Antibody variants against a bacterial DUF1878 family protein

The target is a bacterial protein of the DUF1878 family, or possibly one domain of it. The site is a largely helical surface that includes an acidic stretch, a proline-containing loop and a patch of aromatic and aliphatic side chains.

Target sequence: MGLEQEIKKLKYHQKLMLTMFLNDDPEKFAFYHQIINFDLDEQAEKSILNIISLFNKRLSKNDNFNFEKDYFNSIGLKVIYDYNLNPTIEEYESYLEEIGIPMNSKYLLMAINKQNESDDACQYLLEQYNKK

Starting antibody Fv: VH: QVQLVQSGAEVKKPGASVKVSCKASGYTFTKYQIEWVRQAPRQGLEWMGEIFPKKGIIRLNQKFKDRVTMTRDTSTSTVYMELSSLRSEDTAVYYCARRDHRTGDVYWGQGTLVTVSS VL: DIVMTQTPLSLSVTPGQPASISCRSSQSPLEWLDSLYFLWYLHKPGQPPQLLIYEASNRASGVPDRFSGSGSGTDFTLKISRVEAEDVGVYYCMQAYQAPHTFGGGTKVEIK

Predicted complex (target, then binder):
Amino acid sequence: MGLEQEIKKLKYHQKLMLTMFLNDDPEKFAFYHQIINFDLDEQAEKSILNIISLFNKRLSKNDNFNFEKDYFNSIGLKVIYDYNLNPTIEEYESYLEEIGIPMNSKYLLMAINKQNESDDACQYLLEQYNKK
Amino acid sequence: QVQLVQSGAEVKKPGASVKVSCKASGYTFTKYQIEWVRQAPRQGLEWMGEIFPKKGIIRLNQKFKDRVTMTRDTSTSTVYMELSSLRSEDTAVYYCARRDHRTGDVYWGQGTLVTVSS
Amino acid sequence: DIVMTQTPLSLSVTPGQPASISCRSSQSPLEWLDSLYFLWYLHKPGQPPQLLIYEASNRASGVPDRFSGSGSGTDFTLKISRVEAEDVGVYYCMQAYQAPHTFGGGTKVEIK
């Protein structure tokens, strides 16, 4: 149908425009490129970033989880809010599986870490992958 | 033990459709994507697409455009690949495969021969 | 689509001698990501493909250490330090990042 063809054309033009803006530094938008490449929607993006935010708060012993509680309740994801428990790759992967993220969990952390020009939770979890 | 069991061989006429099933067992079905790869006689491997069973997200080879559909049934742990408007060049062995996205390990179905003859 | 070009198309090797297969991709939009999603397979007739190398250089479980992969960007190489009779088959490179995932055209390895 004409509408489906127009949507495909718009997605293609969007991909070209993103490539044009990102070509000087391939790492600058590494996470967004993953989102586009795996055809993920806005909710998936927000869920991934909010999981990372939760882990950052736990690692820094920040006990204010009000935003994360509101968000995760709204999507029905049960997570750990205890800052006395450090995040593990098993916990991280269980959250990704529950929300249905279709990509390599380690590479996702690498992309987020590169785009944020360093992220403490991503680095902490990546060290666990490297020991295994 | 991880196992992928595909439906049996099929013979089709040009213009028909074929639907190949791939039943998974031995692991949590929704945890891993299933890919479809085919090999025509005396030719190389060709990726057709993949499905992520948890939410049914699919990524398809645009070579097939509107001719290929992939679905899953989580209650039976089965994925399906349907190829329509068959041509003689679609004669191939069709494989489903489960890739472990962490280790790269791959478990293959036994293959399904689809023959398209005029 | 990313085109994967393998060389040579075929290779006849004396047992115990080394072999080398090259694969070049037509694009490398995210250089570090392309290596992570780069794979080598061995396919023998009557069997499903066997994964040899993932992440361009990591051997898959159970693959002998005579197989090694290297490369980045657009140029990748598979080496077999000592070819054995069981290594006969068609070798394929593959990129599994950008859909459609694409295989190289294959390199047939046989024993002299």
């Amino acid at each position: 149908m004409g509408l489906e063809q127009e949507i495909k054309k718009l997605k293609y033009h969007q991909k070209l425009m993103l490539t044009m803006f990102l070509n000087d530094d391939p790492e600058k938008f590494a996470f967004y490129h993953q989102i586009i490449n795996f055809d993920l929607d806005e909710q998936a993006e927000k869920s991934i970033l909010n999981i990372i935010s939760l882990f950052n708060k736990r690692l820094s012993k920040n006990d204010n989880f009000n935003f994360e509680k509101d968000y995760f309740n709204s999507i029905g994801l049960k997570v750990i809010y205890d800052y006395n428990l450090n995040p593990t790759i098993e916990e991280y992967e269980s959250y990704l599986e529950e929300i249905g993220i279709p990509m390599n969990s380690k590479y996702l952390l690498m992309a987020i870490n590169k785009q944020n020009e360093s992220d403490d939770a991503c680095q902490y979890l990546l060290e666990q992958y490297n020991k295994k | 033990q991880v196992q992928l069991v595909q439906s049996g061989a099929e013979v089709k006429k040009p213009g028909a459709s074929v639907k190949v099933s791939c039943k998974a067992s031995g692991y949590t079905f929704t945890k891993y994507q299933i890919e479809w790869v085919r090999q025509a006689p005396r030719q190389g491997l060709e990726w057709m697409g993949e499905i992520f069973p948890k939410k049914g997200i699919i990524r398809l080879n645009q070579k097939f455009k509107d001719r290929v559909t992939m679905t899953r049934d989580t209650s039976t742990s089965t994925v399906y690949m349907e190829l329509s408007s068959l041509r003689s060049e679609d004669t191939a062995v069709y494989y489903c495969a489960r890739r472990d996205h962490r280790t790269g390990d791959v478990y293959w179905g036994q293959g399904t021969l689809v023959t398209v003859s005029s | 689509d990313i085109v994967m070009t393998q060389t040579p198309l075929s290779l006849s090797v004396t047992p115990g001698q080394p072999a080398s297969i090259s694969c070049r991709s037509s694009q490398s939009p995210l250089e570090w990501l392309d290596s992570l999603y780069f794979l080598w397979y061995l396919h023998k007739p009557g069997q499903p493909p066997q994964l040899l190398i993932y992440e361009a250089s990591n051997r898959a479980s159970g693959v002998p250490d005579r197989f090694s992969g290297s490369g980045s960007g657009t140029d990748f190489t598979l080496k077999i330090s000592r070819v054995e009779a069981e290594d006969v088959g068609v070798y394929y490179c593959m990129q599994a990042y950008q859909a459609p995932h694409t295989f190289g055209g294959g390199t047939k390895v046989e024993i002299k």

All structures here are predicted, and each binding outcome is computed from the modelled interface, not measured. Antibody residues carry the prefix H: or L: for the heavy or light chain and are numbered sequentially along each, while residues without a prefix belong to the target. Each candidate is made from, and compared with, the parent sequence, meaning the best design so far.

The first candidate, H:R59K, is a predicted loss. In CDR-H2 the arginine lies against F38, whereas the lysine variant cannot be placed with confidence. Both are positively charged, so arginine's reach or its flat guanidinium group may be what counts beside the aromatic ring.

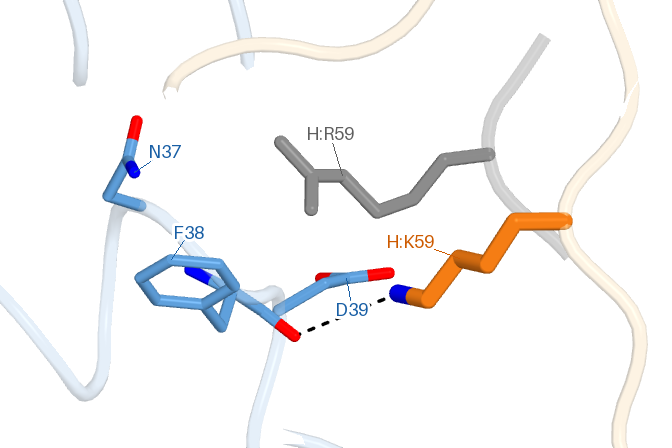
H:R59K is shown near N37, F38 and D39, with the old side chain gray, the new one orange and target residues blue. Throughout, dashed lines are the polar contacts of just the one model drawn; a bond that most other predictions lack is treated as absent in the text.

H:R102A leaves predicted binding about the same, and the parent sequence stays. This CDR-H3 arginine forms a salt bridge with E93 and rests on Y129, while alanine keeps no consistent contact. The ion pair may earn little more than it costs to remove water from the two charges.

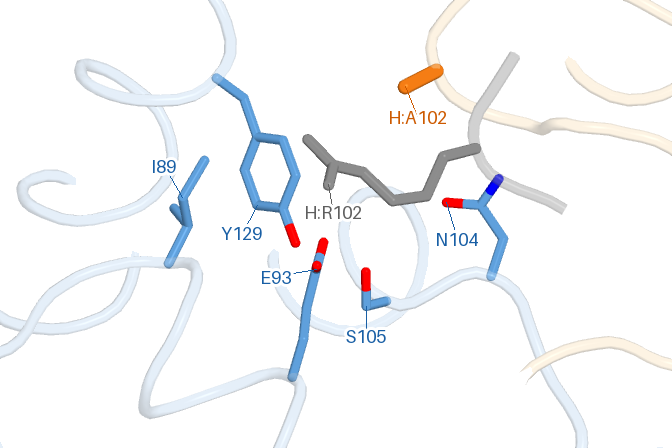
H:R102A is shown with I89, E93, N104, S105 and Y129.

Together, H:F52W and L:E31P come out ahead in the prediction, and both enter the parent sequence. In CDR-H2, phenylalanine touches P102, and the larger tryptophan extends to M103 as well. Nearby, H:I57 settles against G100 and P102, and H:K55 hydrogen bonds to the E98 backbone. Neither residue at L:31, in CDR-L1, holds a steady contact here. Fuller coverage of the target loop is a plausible cause, but the two changes cannot be separated.

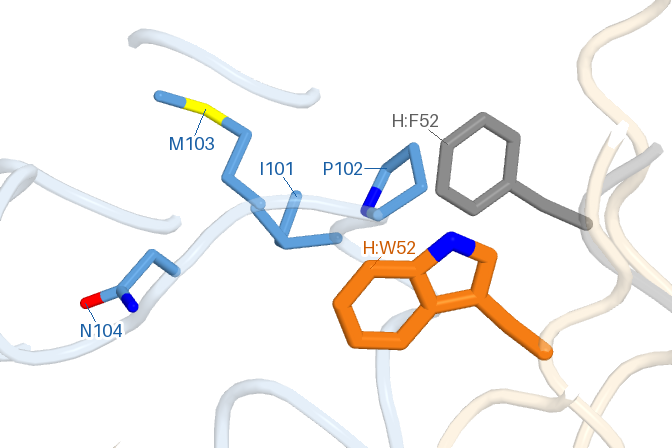
H:F52W is shown beside the target loop from I101 to N104.

L:L36N with L:Y54R makes a poorer predicted binder. The CDR-L1 leucine sits against Y107 and M110, its backbone hydrogen bonded to Y107, and asparagine retains none of this. Framework position L:54 has no regular target contact before or after. Losing a hydrophobic side chain from this patch could explain the result, though the added arginine may contribute and heavy-chain contacts also shift.

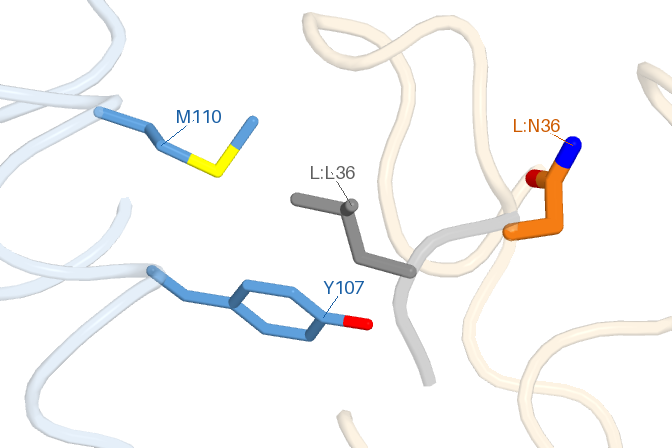
L:L36N is shown next to Y107 and M110.

H:K31R brings a predicted gain and is carried forward. The CDR-H1 lysine offers only a backbone hydrogen bond to E97. Arginine forms salt bridges with both E90 and E97 and lies along E93 and S94. Its broad charged tip seems well suited to spanning the glutamates on this helix, even as some contacts elsewhere drop away.

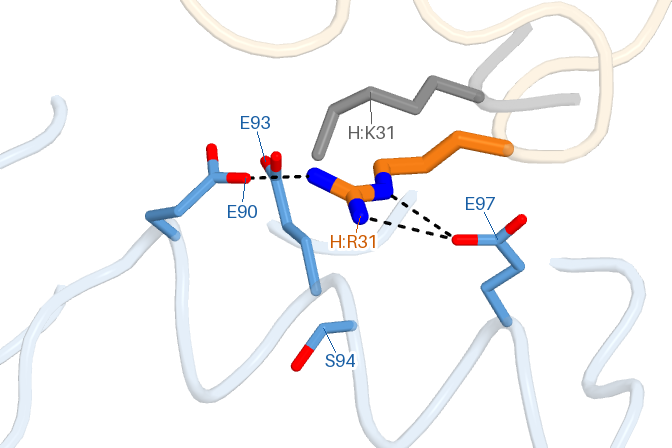
H:K31R is shown with E90, E93, S94 and E97.

Combining H:K55Y and L:L36S gives a large predicted loss. In the parent sequence, the CDR-H2 lysine lies over G100 and the leucine covers Y107 and M110. The variant has no reliable placement, so its contacts offer no explanation. A polar replacement at L:36 again accompanies a loss, but the bulky tyrosine could equally be responsible.

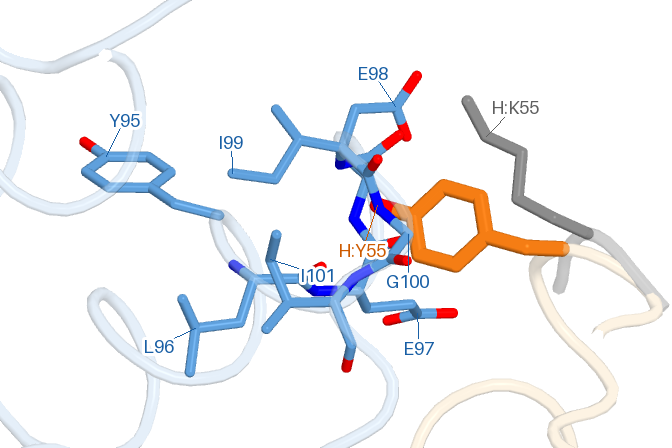
H:K55Y is laid onto the parent's pose, near target residues Y95 to I101.

With H:H101P, the candidate falls far behind in the prediction. The CDR-H3 histidine leans on N104 and hydrogen bonds to both the side chain and backbone of S105, while proline only grazes N104. Proline cannot donate hydrogen bonds and restricts the backbone, either of which may be costly in the loop as it stands.

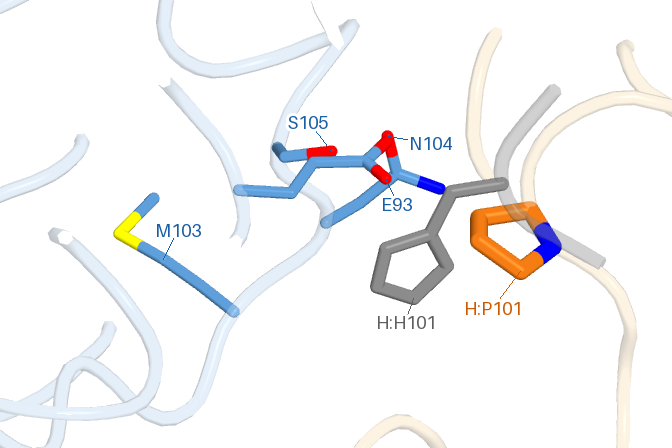
H:H101P is shown with E93, M103, N104 and S105.

L:Y37R yields a much poorer predicted binder. This CDR-L1 tyrosine contacts the rings of F38 and Y107 and hydrogen bonds to Q34. With arginine, the model finds no dependable arrangement. A flexible, charged chain is probably a bad substitute for a ring among these aromatic neighbours.

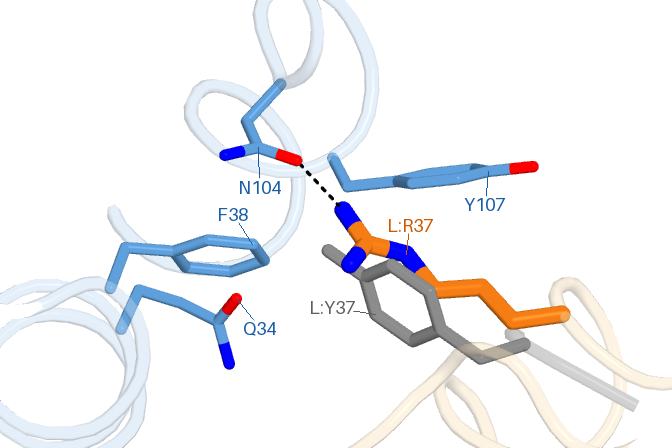
L:Y37R is shown among Q34, F38, N104 and Y107.

The pair H:H101K and L:P31K comes out behind in the prediction. Lysine at H:101 trades the histidine's hydrogen bonds for glancing contacts with E93, S105, K106 and Y129. L:P31, which in this parent sequence rests on P26, gives way to a lysine with no steady partner. Both positions lose contacts, so neither can take the blame alone.

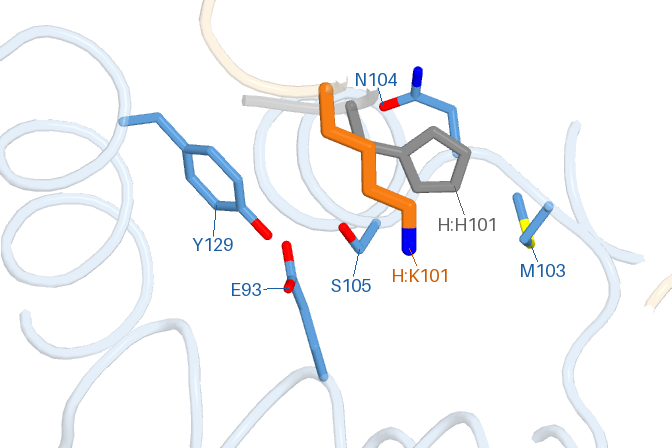
H:H101K is shown with E93, M103, N104, S105 and Y129.

H:W52F plus L:L30F comes out about level in the prediction, and neither is kept. The smaller ring at H:52 retains P102 but loses M103. In CDR-L1, phenylalanine keeps the leucine's contacts with P26 and H33 while exchanging L22 for E27. Both changes may be neutral, or one may offset the other.

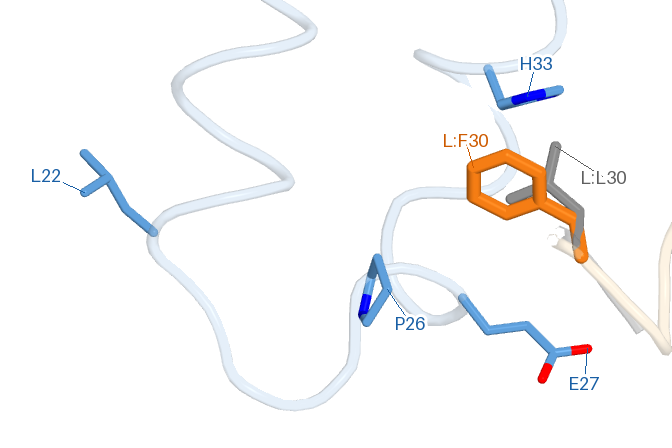
L:L30F is shown with target residues L22, P26, E27 and H33.

L:W32F makes no appreciable difference to predicted binding, so tryptophan stays. In CDR-L1, phenylalanine preserves the backbone hydrogen bond to E27 and the packing against E27, M110 and K114, giving up only A111. Neighbouring L:L33 also picks up contacts. A smaller aromatic ring appears to be enough.

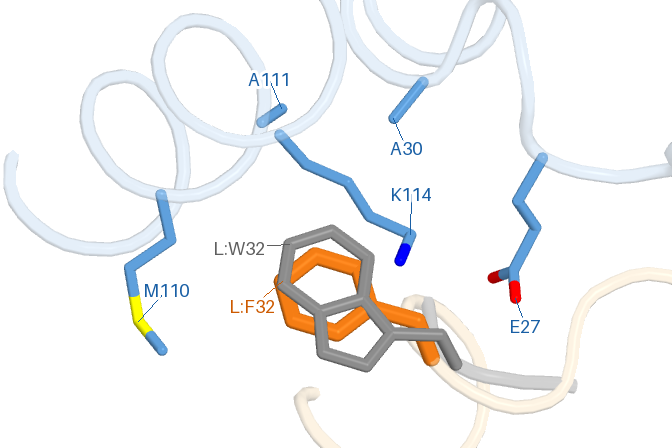
L:W32F is shown with E27, A30, M110, A111 and K114.

At the same position, L:W32R is a large predicted loss. Arginine merely brushes E27 and K114, and the contacts with M110 and A111 disappear along with the backbone hydrogen bond. Set beside the phenylalanine result, this suggests that the patch wants a nonpolar ring. A positive charge close to K114 may add to the cost.

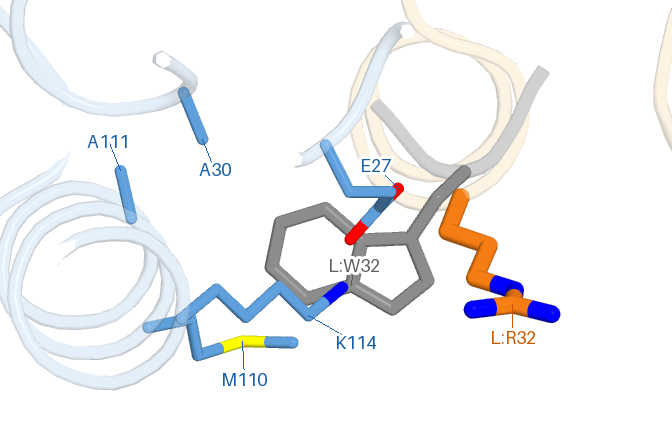
L:W32R is shown with E27, A30, M110, A111 and K114.

Pairing H:R31K with L:W32F produces a predicted loss. Lysine gives up the salt bridges to E90 and E97 and scarcely reaches the latter, while phenylalanine makes the same contacts as it does alone. Since L:W32F by itself is about neutral, the loss most likely comes from removing the arginine.

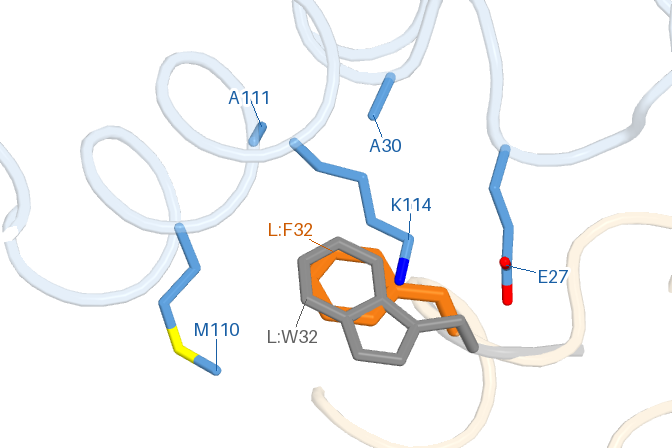
L:W32F, in the candidate that also carries H:R31K, is shown near E27, M110 and K114.

L:Y97F lands far behind the parent sequence in the prediction. The CDR-L3 tyrosine hydrogen bonds to the backbone of target H33, bonds through its own backbone to N37, and lies against N37 and F38. Phenylalanine is left with a faint contact to N37. Only the hydroxyl differs, so it probably holds the ring in position against this helix.

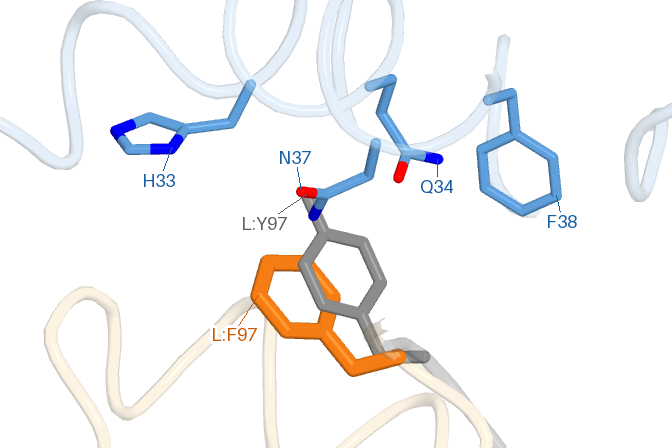
L:Y97F is shown with target residues H33, Q34, N37 and F38.

A candidate carrying H:K54R and L:E55R is a far poorer predicted binder. In the parent sequence, the CDR-H2 lysine pairs with E98, and the CDR-L2 glutamate pairs with K106 and hydrogen bonds to Y107. The variant's placement is too uncertain to read. Reversing the charge opposite K106 is the more suspicious change, though this candidate does not isolate it.

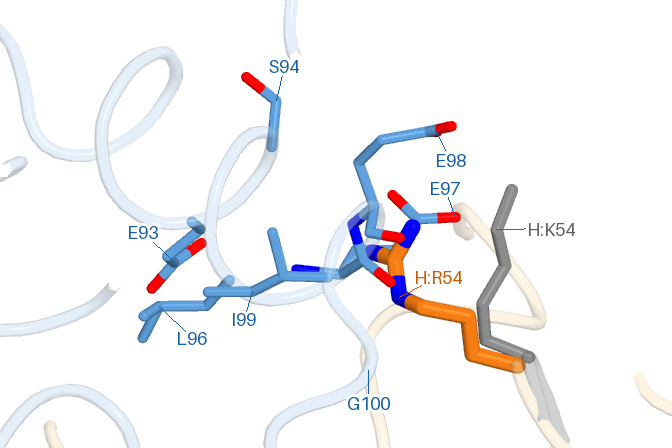
H:K54R is laid onto the parent's pose, near E93, E97, E98 and G100.

H:R99G together with H:H101P is a better predicted binder, and both changes join the parent sequence. Neither arginine nor glycine at H:99 has a steady target contact. Proline replaces the histidine's hydrogen bonds with light touches on E93, N104, S105, K106 and Y129, and H:Y32 now rests against E93. These contacts hardly account for the gain. Because H:H101P alone is a large predicted loss on the same parent, its effect depends on H:99; perhaps glycine gives CDR-H3 the freedom to accommodate proline. H:R99G is not tested alone, so whether proline helps or is just tolerated remains open.

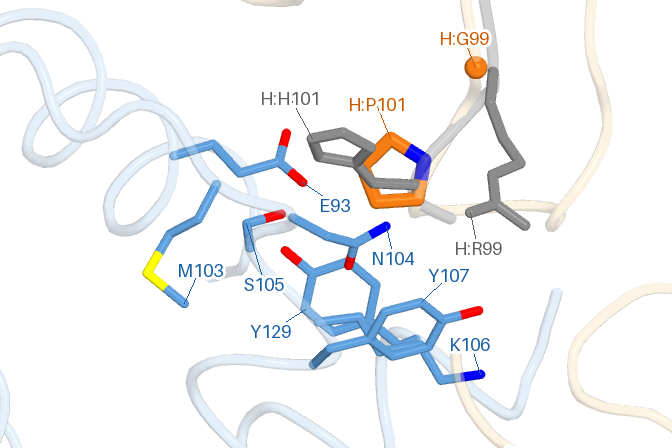
H:H101P and H:R99G are shown with E93, M103 to Y107, and Y129.

L:E55W results in a large predicted loss. It removes the carboxylate that engages K106 and Y107, and no trustworthy pose emerges for the tryptophan variant. The lost charge, the added bulk or both may be at fault, which also fits the candidate with arginine here.

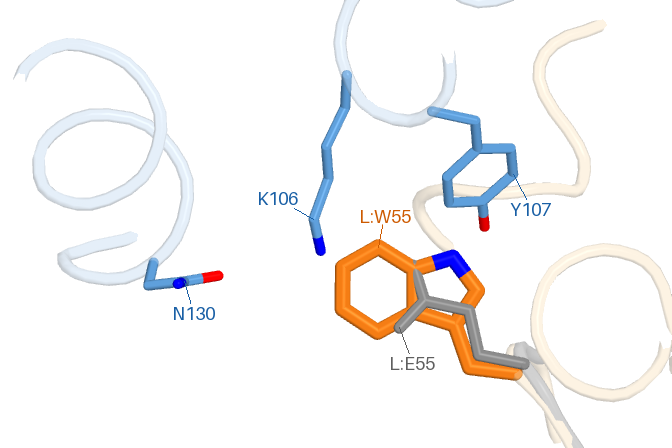
L:E55W is laid onto the parent's pose, beside K106, Y107 and N130.

The best design overall carries H:K31R, H:F52W, H:R99G, H:H101P and L:E31P. It comes out far ahead of the start in the prediction, and its interface is modelled with confidence.

Final sequence: VH: QVQLVQSGAEVKKPGASVKVSCKASGYTFTRYQIEWVRQAPRQGLEWMGEIWPKKGIIRLNQKFKDRVTMTRDTSTSTVYMELSSLRSEDTAVYYCARGDPRTGDVYWGQGTLVTVSS VL: DIVMTQTPLSLSVTPGQPASISCRSSQSPLPWLDSLYFLWYLHKPGQPPQLLIYEASNRASGVPDRFSGSGSGTDFTLKISRVEAEDVGVYYCMQAYQAPHTFGGGTKVEIK

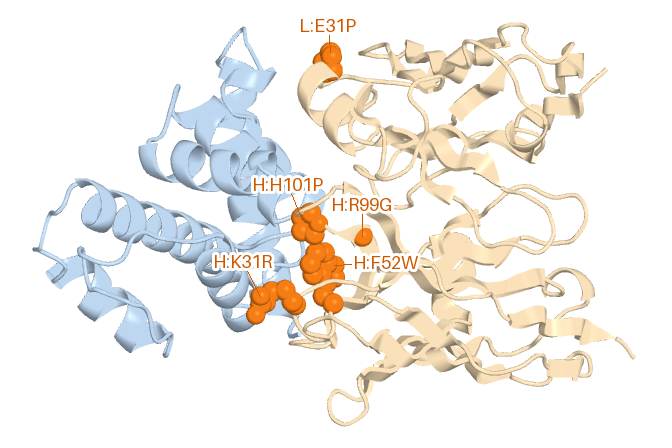
The whole final complex is shown with the target pale blue, the binder pale orange and the side chains that differ from the start as orange spheres.

On the light chain, the predictions favor aromatic residues against the target's helices: tyrosine at L:37 beside F38 and Y107, tyrosine with its hydroxyl at L:97, and either tryptophan or phenylalanine at L:32 over M110. They also favor glutamate at L:55 facing K106 and, on the evidence of paired changes only, a hydrophobic leucine at L:36.

On the heavy chain, they favor arginine at H:31 to bridge E90 and E97, and arginine at H:59 against F38. Tryptophan at H:52 covers P102 and M103, though its advantage over phenylalanine is unproven, and H:R102 matters less than its contacts suggest. The changes they disfavor are lysine at H:31 or H:59, arginine in place of the rings at L:32 or L:37, phenylalanine at L:97, bulky replacements for the acid at L:55, and proline at H:101 without the accompanying glycine at H:99.